A binder for this site has to cover a greasy patch of helical surface, built from methionines, isoleucines and a tryptophan, while accommodating the charged groups around its rim. The target is the pentacotripeptide-repeat region of a PRORP domain-containing protein from Polarella glacialis.

Target sequence: MDACIQSLRLETALSYFAEAKEQGAGIEANRITYQSLLGVMVQRGNYKAVWQLVDEMQNNGIHSSVALSILLRGISCRSQAAELNRIVQLLDASSKAETEEKPVMDEALFASLAEACLRCGSLDLLWERTRLYSSQNVLPKLSAPICGSMITLFGQARKMERIMLLWDMIAAQEVMPTSMTLGCMV

Starting minibinder: MSELERAIARLRDAIDELFEFMMEIEERNEDDDDDEEDEEIMDMLYWILAVLMQRMLALLEEREEEEQ

Structure prediction before any mutation:
Amino acid sequence: MDACIQSLRLETALSYFAEAKEQGAGIEANRITYQSLLGVMVQRGNYKAVWQLVDEMQNNGIHSSVALSILLRGISCRSQAAELNRIVQLLDASSKAETEEKPVMDEALFASLAEACLRCGSLDLLWERTRLYSSQNVLPKLSAPICGSMITLFGQARKMERIMLLWDMIAAQEVMPTSMTLGCMV
Amino acid sequence: MSELERAIARLRDAIDELFEFMMEIEERNEDDDDDEEDEEIMDMLYWILAVLMQRMLALLEEREEEEQ
């Protein structure tokens, strides 16, 4: 009964939102409204409504890193690997958007992605994304918990090359470019 | 150099040396079948590596906090 009532309220809210959009509400206001509705629907576990809302956002060209983070935090178990892949496709589509407000891969968004991958057991996907963002020079700082989980799981899978590359990323963070170079100028 | 910076440098060297040792073992095993002892040794080395790298992450976080 509660799920039926919540579904009806969501459909009503989407109807009002669509009407307001046609009346010329700004794209920023629409983005904030979608983010709020999405957060509520994810929290309530109404995933049918979640995907309907995502489809509407895509159809209207609305992109948001906050919305992507909300979706990623909604991924909770291994059975949702297909949903996770769909979110990654959405992330890629959003990064190609020709708007000034397209999502940026920041620490919060990457953390949400990494944690979703770990919850799903999608370690290969997490590695692929980490390498991709590193090669594009947009990889944010890796958190210690995420990095530790990756090292442990790669070790269990005997993926030494992945651990070595991750070590290079960590060492680059800690690298002391030679202050000795300054000594050469004396 | 602080004690923290010295600890980071020593741990980096230890991790690099462990990587070199593990690569030597894997190169040896490419030439013949692995036995159970080599597999158990490698499992232990991966575990040690994970511990050391996680310790490095903790030291790097501590250094970052001191710089704030």

All structures and binding effects here are computed, and none has been tested experimentally. The binder's 68 residues present two helices, with the first lying against target Met160, Met164 and Trp167 and the second running from Arg158 past Ile151 toward Glu174. Below, residues numbered above 140 always belong to the target. Each mutant is compared with the parent sequence, meaning the best design so far.

Think of Asp16Thr, Tyr46Lys, Glu61Gln and Glu64Lys together as a large predicted downgrade to binding. In the parent, Asp16 hydrogen-bonds to Trp167, Tyr46 covers Gly155, Arg158, Met160 and Ile163, Glu61 grazes Ala144, and Glu64 pairs with Lys141. The mutant yields no reliable complex. Placing lysines near Arg158 and Lys141 could cause repulsion, but no single mutation can be blamed.

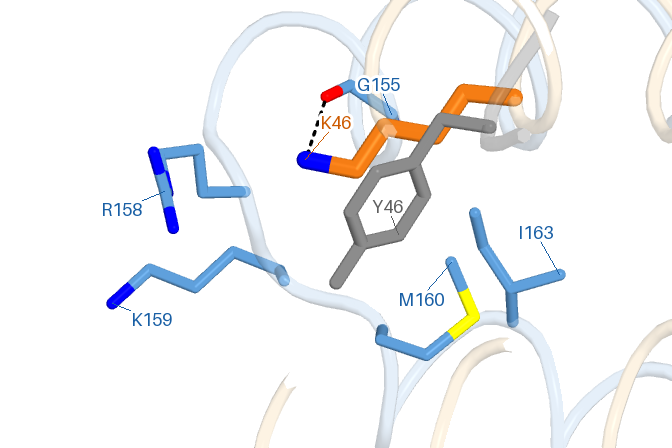
Tyr46Lys beside target Gly155, Arg158, Met160 and Ile163, with the old side chain gray, the new one orange and target residues blue. Dashes in these pictures mark polar contacts in a single prediction; some don't hold up in repeat predictions, and the text doesn't count them.

Applied to the parent sequence, the set Arg12Val, Tyr46Ala, Ala50Leu and Arg63Tyr strongly disfavors predicted binding. Valine cannot reproduce Arg12's salt bridge to Glu174, and alanine lacks Tyr46's broad ring. Ala50 and Arg63 make only marginal contact beforehand. With no dependable pose, these effects cannot be separated.

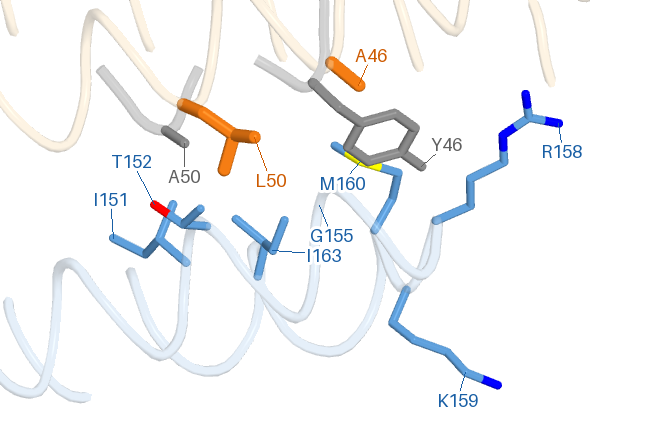
Tyr46Ala and Ala50Leu near target Ile151, Thr152, Gly155 and Met160.

Ile15Leu, Asp16Asn, Phe19Tyr and Met42Lys on this target: a probable severe impairment in modeled binding. The original residues at 15, 16 and 19 all meet Trp167, while Met42 brushes Arg158 and Met160. The substitutions around the tryptophan look conservative, yet the mutant finds no convincing placement.

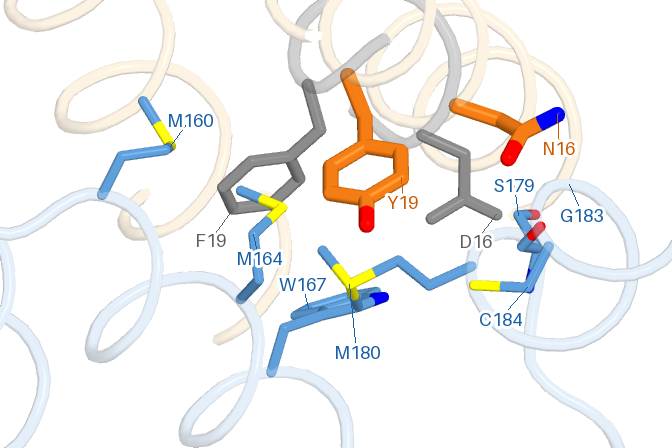
Phe19Tyr and Asp16Asn near target Met160, Met164 and Trp167.

One would expect the Tyr46Ser mutant to bind more weakly than the parent. Of the tyrosine's partners, serine keeps only Gly155. The binder shifts, with Phe19 leaving Trp167 and Met23 leaving Met164, both for Met160. A large side chain at 46 apparently helps hold both helices in position.

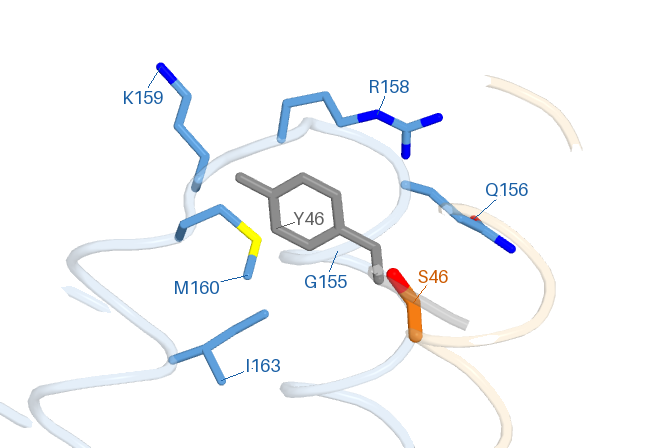
Tyr46Ser near target Gly155, Arg158, Met160 and Ile163.

Think of Phe19Tyr alone as a major downgrade to predicted affinity. Phe19 rests among Ile163, Met164 and Trp167, and adding just a hydroxyl leaves no credible complex. That oxygen probably lacks room or a hydrogen-bond partner in such nonpolar surroundings. This mutation could by itself account for the preceding four-mutation loss.

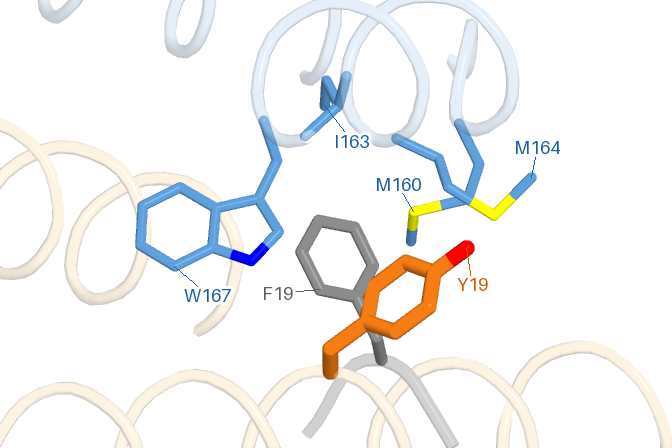
Phe19Tyr among target Met160, Ile163, Met164 and Trp167.

Applied to the parent, Leu49Ile is predicted to be binding-neutral. Leucine touches Ile163, whereas isoleucine, branching closer to the backbone, keeps no consistent target contact. That bit of packing seems dispensable.

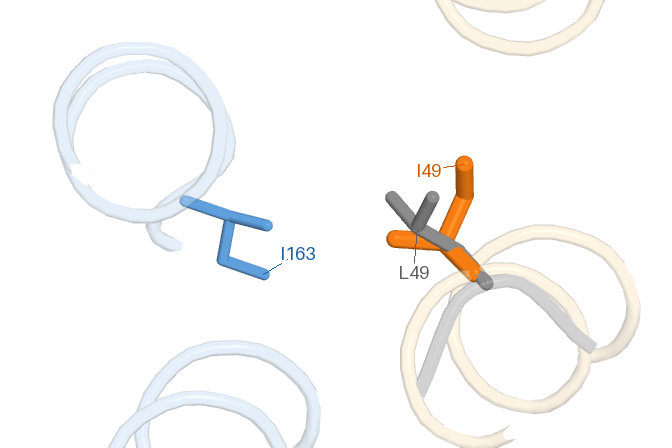
Leu49Ile beside target Ile163.

Glu26Asn on the target: a probable wash for modeled binding. Both side chains lie against Met160, so the charge seems unimportant. Elsewhere, Ala50 gains contact with Ile151 while Gln54 loses its hydrogen bond to Thr152.

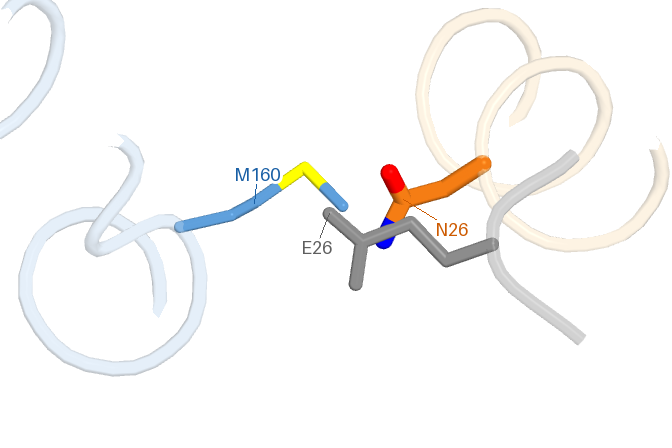
Glu26Asn beside target Met160.

One would expect the mutant carrying Ile15Leu, Asp43Glu and Tyr46Trp to bind far more weakly. It alters the packing against Trp167, lengthens the acid that pairs with Arg158, and enlarges the ring over Gly155. No trustworthy pose emerges to show which is responsible. The starting design is still the parent.

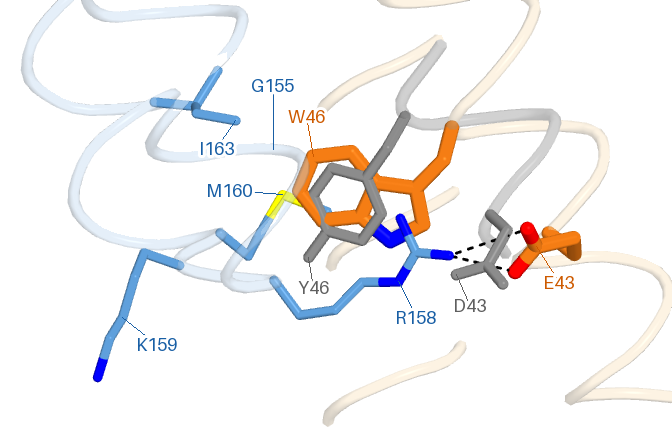
Tyr46Trp and Asp43Glu near target Gly155, Arg158 and Met160.

Think of Asp16Asn alone as a predicted upgrade to binding. Asparagine keeps the hydrogen bond to Trp167, and a neutral amide plausibly costs less to strip of water than a carboxylate. Phe19 also reaches Met160, although Glu26 leaves it and Glu39 loses its salt bridge to Arg158. This mutant becomes the parent, showing that a useful mutation can hide within a losing combination.

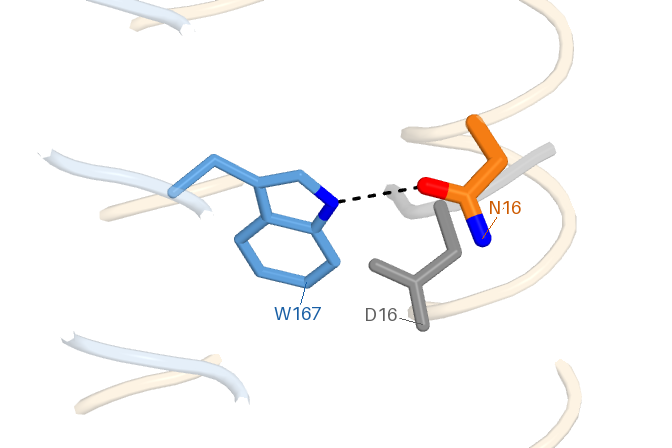
Asp16Asn beside target Trp167.

Applied to this new parent, Arg12Lys is neutral for computed binding. Lysine likewise lays its chain against Trp167 and pairs its charge with Glu174, so either long cation seems to serve. The Glu39 bridge to Arg158 returns without evident benefit, and Arg12 stays.

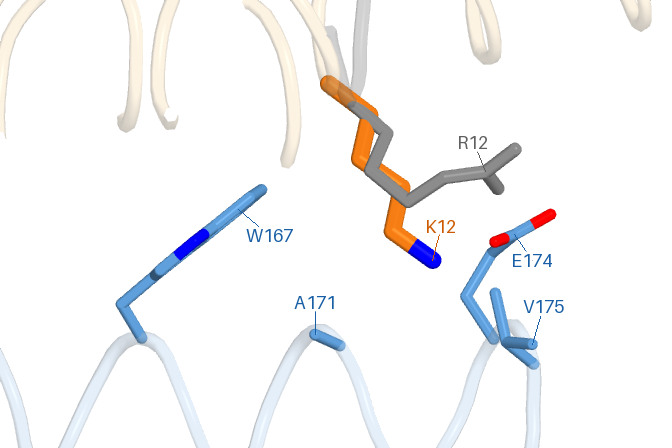
Arg12Lys near target Trp167 and Glu174.

Ala9Leu, Gln54Asn and Glu67Arg on the target: a probable improvement in modeled binding. Where the parent's Gln54 rests on Gly148, the shorter Asn54 hydrogen-bonds to Thr152. Leu9 just reaches Val175, and position 67 remains out of contact. Glu39 regains its bridge to Arg158, while the Arg12–Glu174 and Glu64–Lys141 bridges disappear. The new hydrogen bond may explain the gain, but it is not tested alone. All three mutations carry forward.

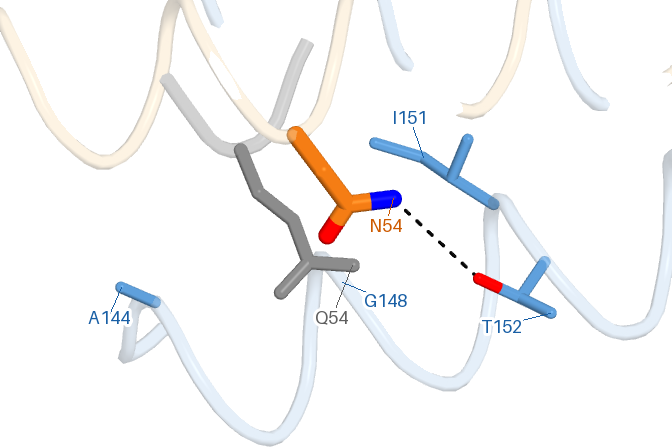
Gln54Asn near target Gly148, Ile151 and Thr152.

One would expect the mutant combining Phe19Ile, Met23Gln, Tyr46Trp and Ala50Ile to bind more tightly than its parent. Ile19 stays nonpolar and keeps Met164 and Trp167, giving up Met160 and Ile163. Gln23 preserves the contact with Met164. Trp46 covers Gly155, Arg158 and Met160, though no longer Ile163. Ile50 spreads across Thr152, Gly155 and Gln156, where alanine hardly reached the target, and Leu57 gains Ile151.

Because glycine has no side chain, Gly155 plausibly leaves a hollow that these larger residues fill. Credit belongs to the group, which enters the parent sequence. Tryptophan at 46, part of an earlier loss, is evidently acceptable in this setting.

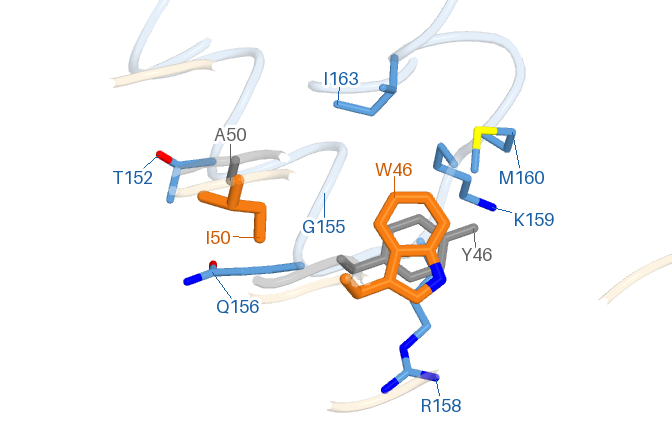
Tyr46Trp and Ala50Ile near target Thr152, Gly155, Gln156, Arg158 and Met160.

Think of Gln23Thr, Ile50Leu, Leu60Pro and Glu64Gln as a steep downgrade to expected binding. Thr23 only skims Met160 and Met164, Leu50 trades Thr152 and Gln156 for Ile151, and residue 60 moves from Glu174 to Pro177. Position 64 stays out of contact. The binder slides, pulling Arg12 and Ile19 off Trp167. Proline, which cannot donate a backbone hydrogen bond, may distort the second helix, though the other mutations could contribute.

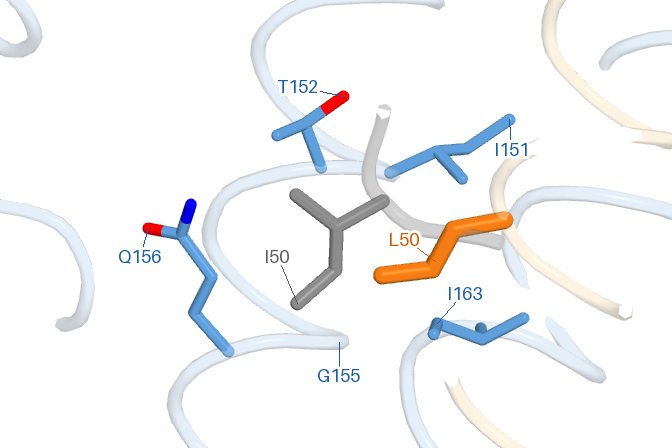
Ile50Leu near target Ile151, Thr152, Gly155 and Gln156.

Applied to the parent, Met42Ile leaves predicted binding essentially unchanged. Either side chain merely grazes Arg158, so there is probably little to gain or lose.

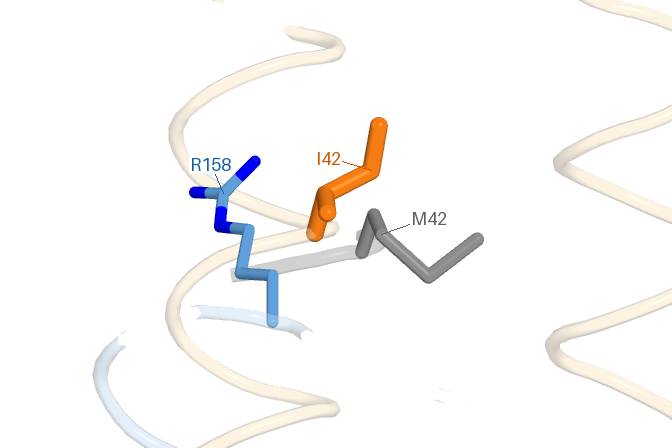
Met42Ile beside target Arg158.

Arg12Lys, Glu17Arg and Met42Ile on the target: a probable wash in computed affinity. Lys12 keeps Trp167 and restores the salt bridge to Glu174, position 17 has no lasting contact with either charge, and Ile42 remains marginal. Recovering an ion pair brings no visible reward, perhaps because water competes for charges at the rim.

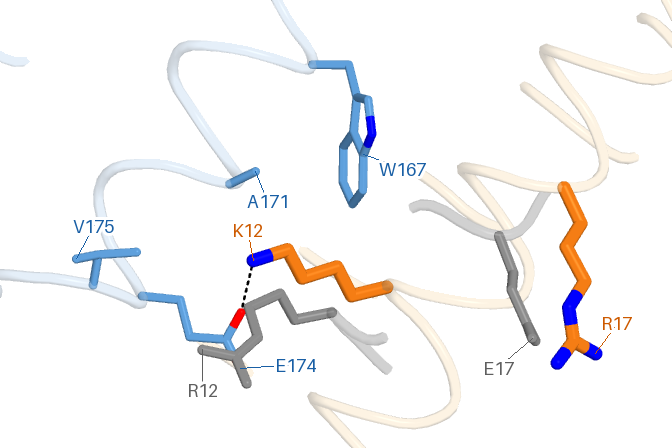
Arg12Lys and Glu17Arg, shown with target Trp167 and Glu174.

One would expect the Glu64Gly mutant to bind about as tightly as the parent. Glu64 has already lost its pairing with Lys141, and glycine makes no steady contact either. The parent is retained.

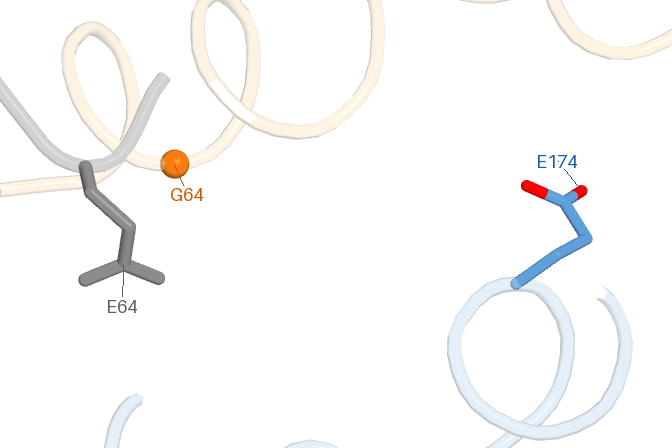
Glu64Gly near target Glu174.

The best design therefore carries Ala9Leu, Asp16Asn, Phe19Ile, Met23Gln, Tyr46Trp, Ala50Ile, Gln54Asn and Glu67Arg. It is predicted to bind far better than the starting design, with a confidently modeled interface.

Final sequence: MSELERAILRLRDAINELIEFMQEIEERNEDDDDDEEDEEIMDMLWWILIVLMNRMLALLEEREEERQ

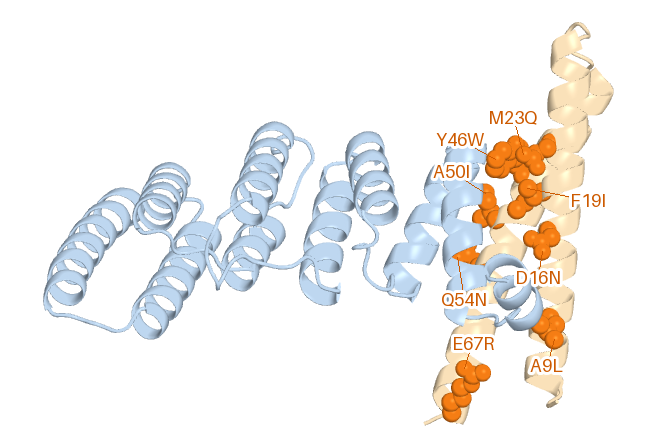
The final complex, with the target pale blue, the binder pale orange and side chains that differ from the start as orange spheres.

The predictions favor a binder that encloses target Trp167, using a long cation at 12, a neutral hydrogen-bonding amide at 16, and nonpolar side chains at 15, 19, 53 and 56. They also favor a large aromatic at 46 over Gly155 and Met160. The best design adds isoleucine at 50 and asparagine at 54 against Thr152, both supported only in combination, and keeps Leu57 on Cys147, Ile151 and Ile170 and the acids at 39 and 43 beside Arg158. Positions 26, 42, 49 and 64 tolerate the substitutions tested singly. The changes to avoid are tyrosine at 19, a small residue at 46 and, less certainly, proline within the second helix.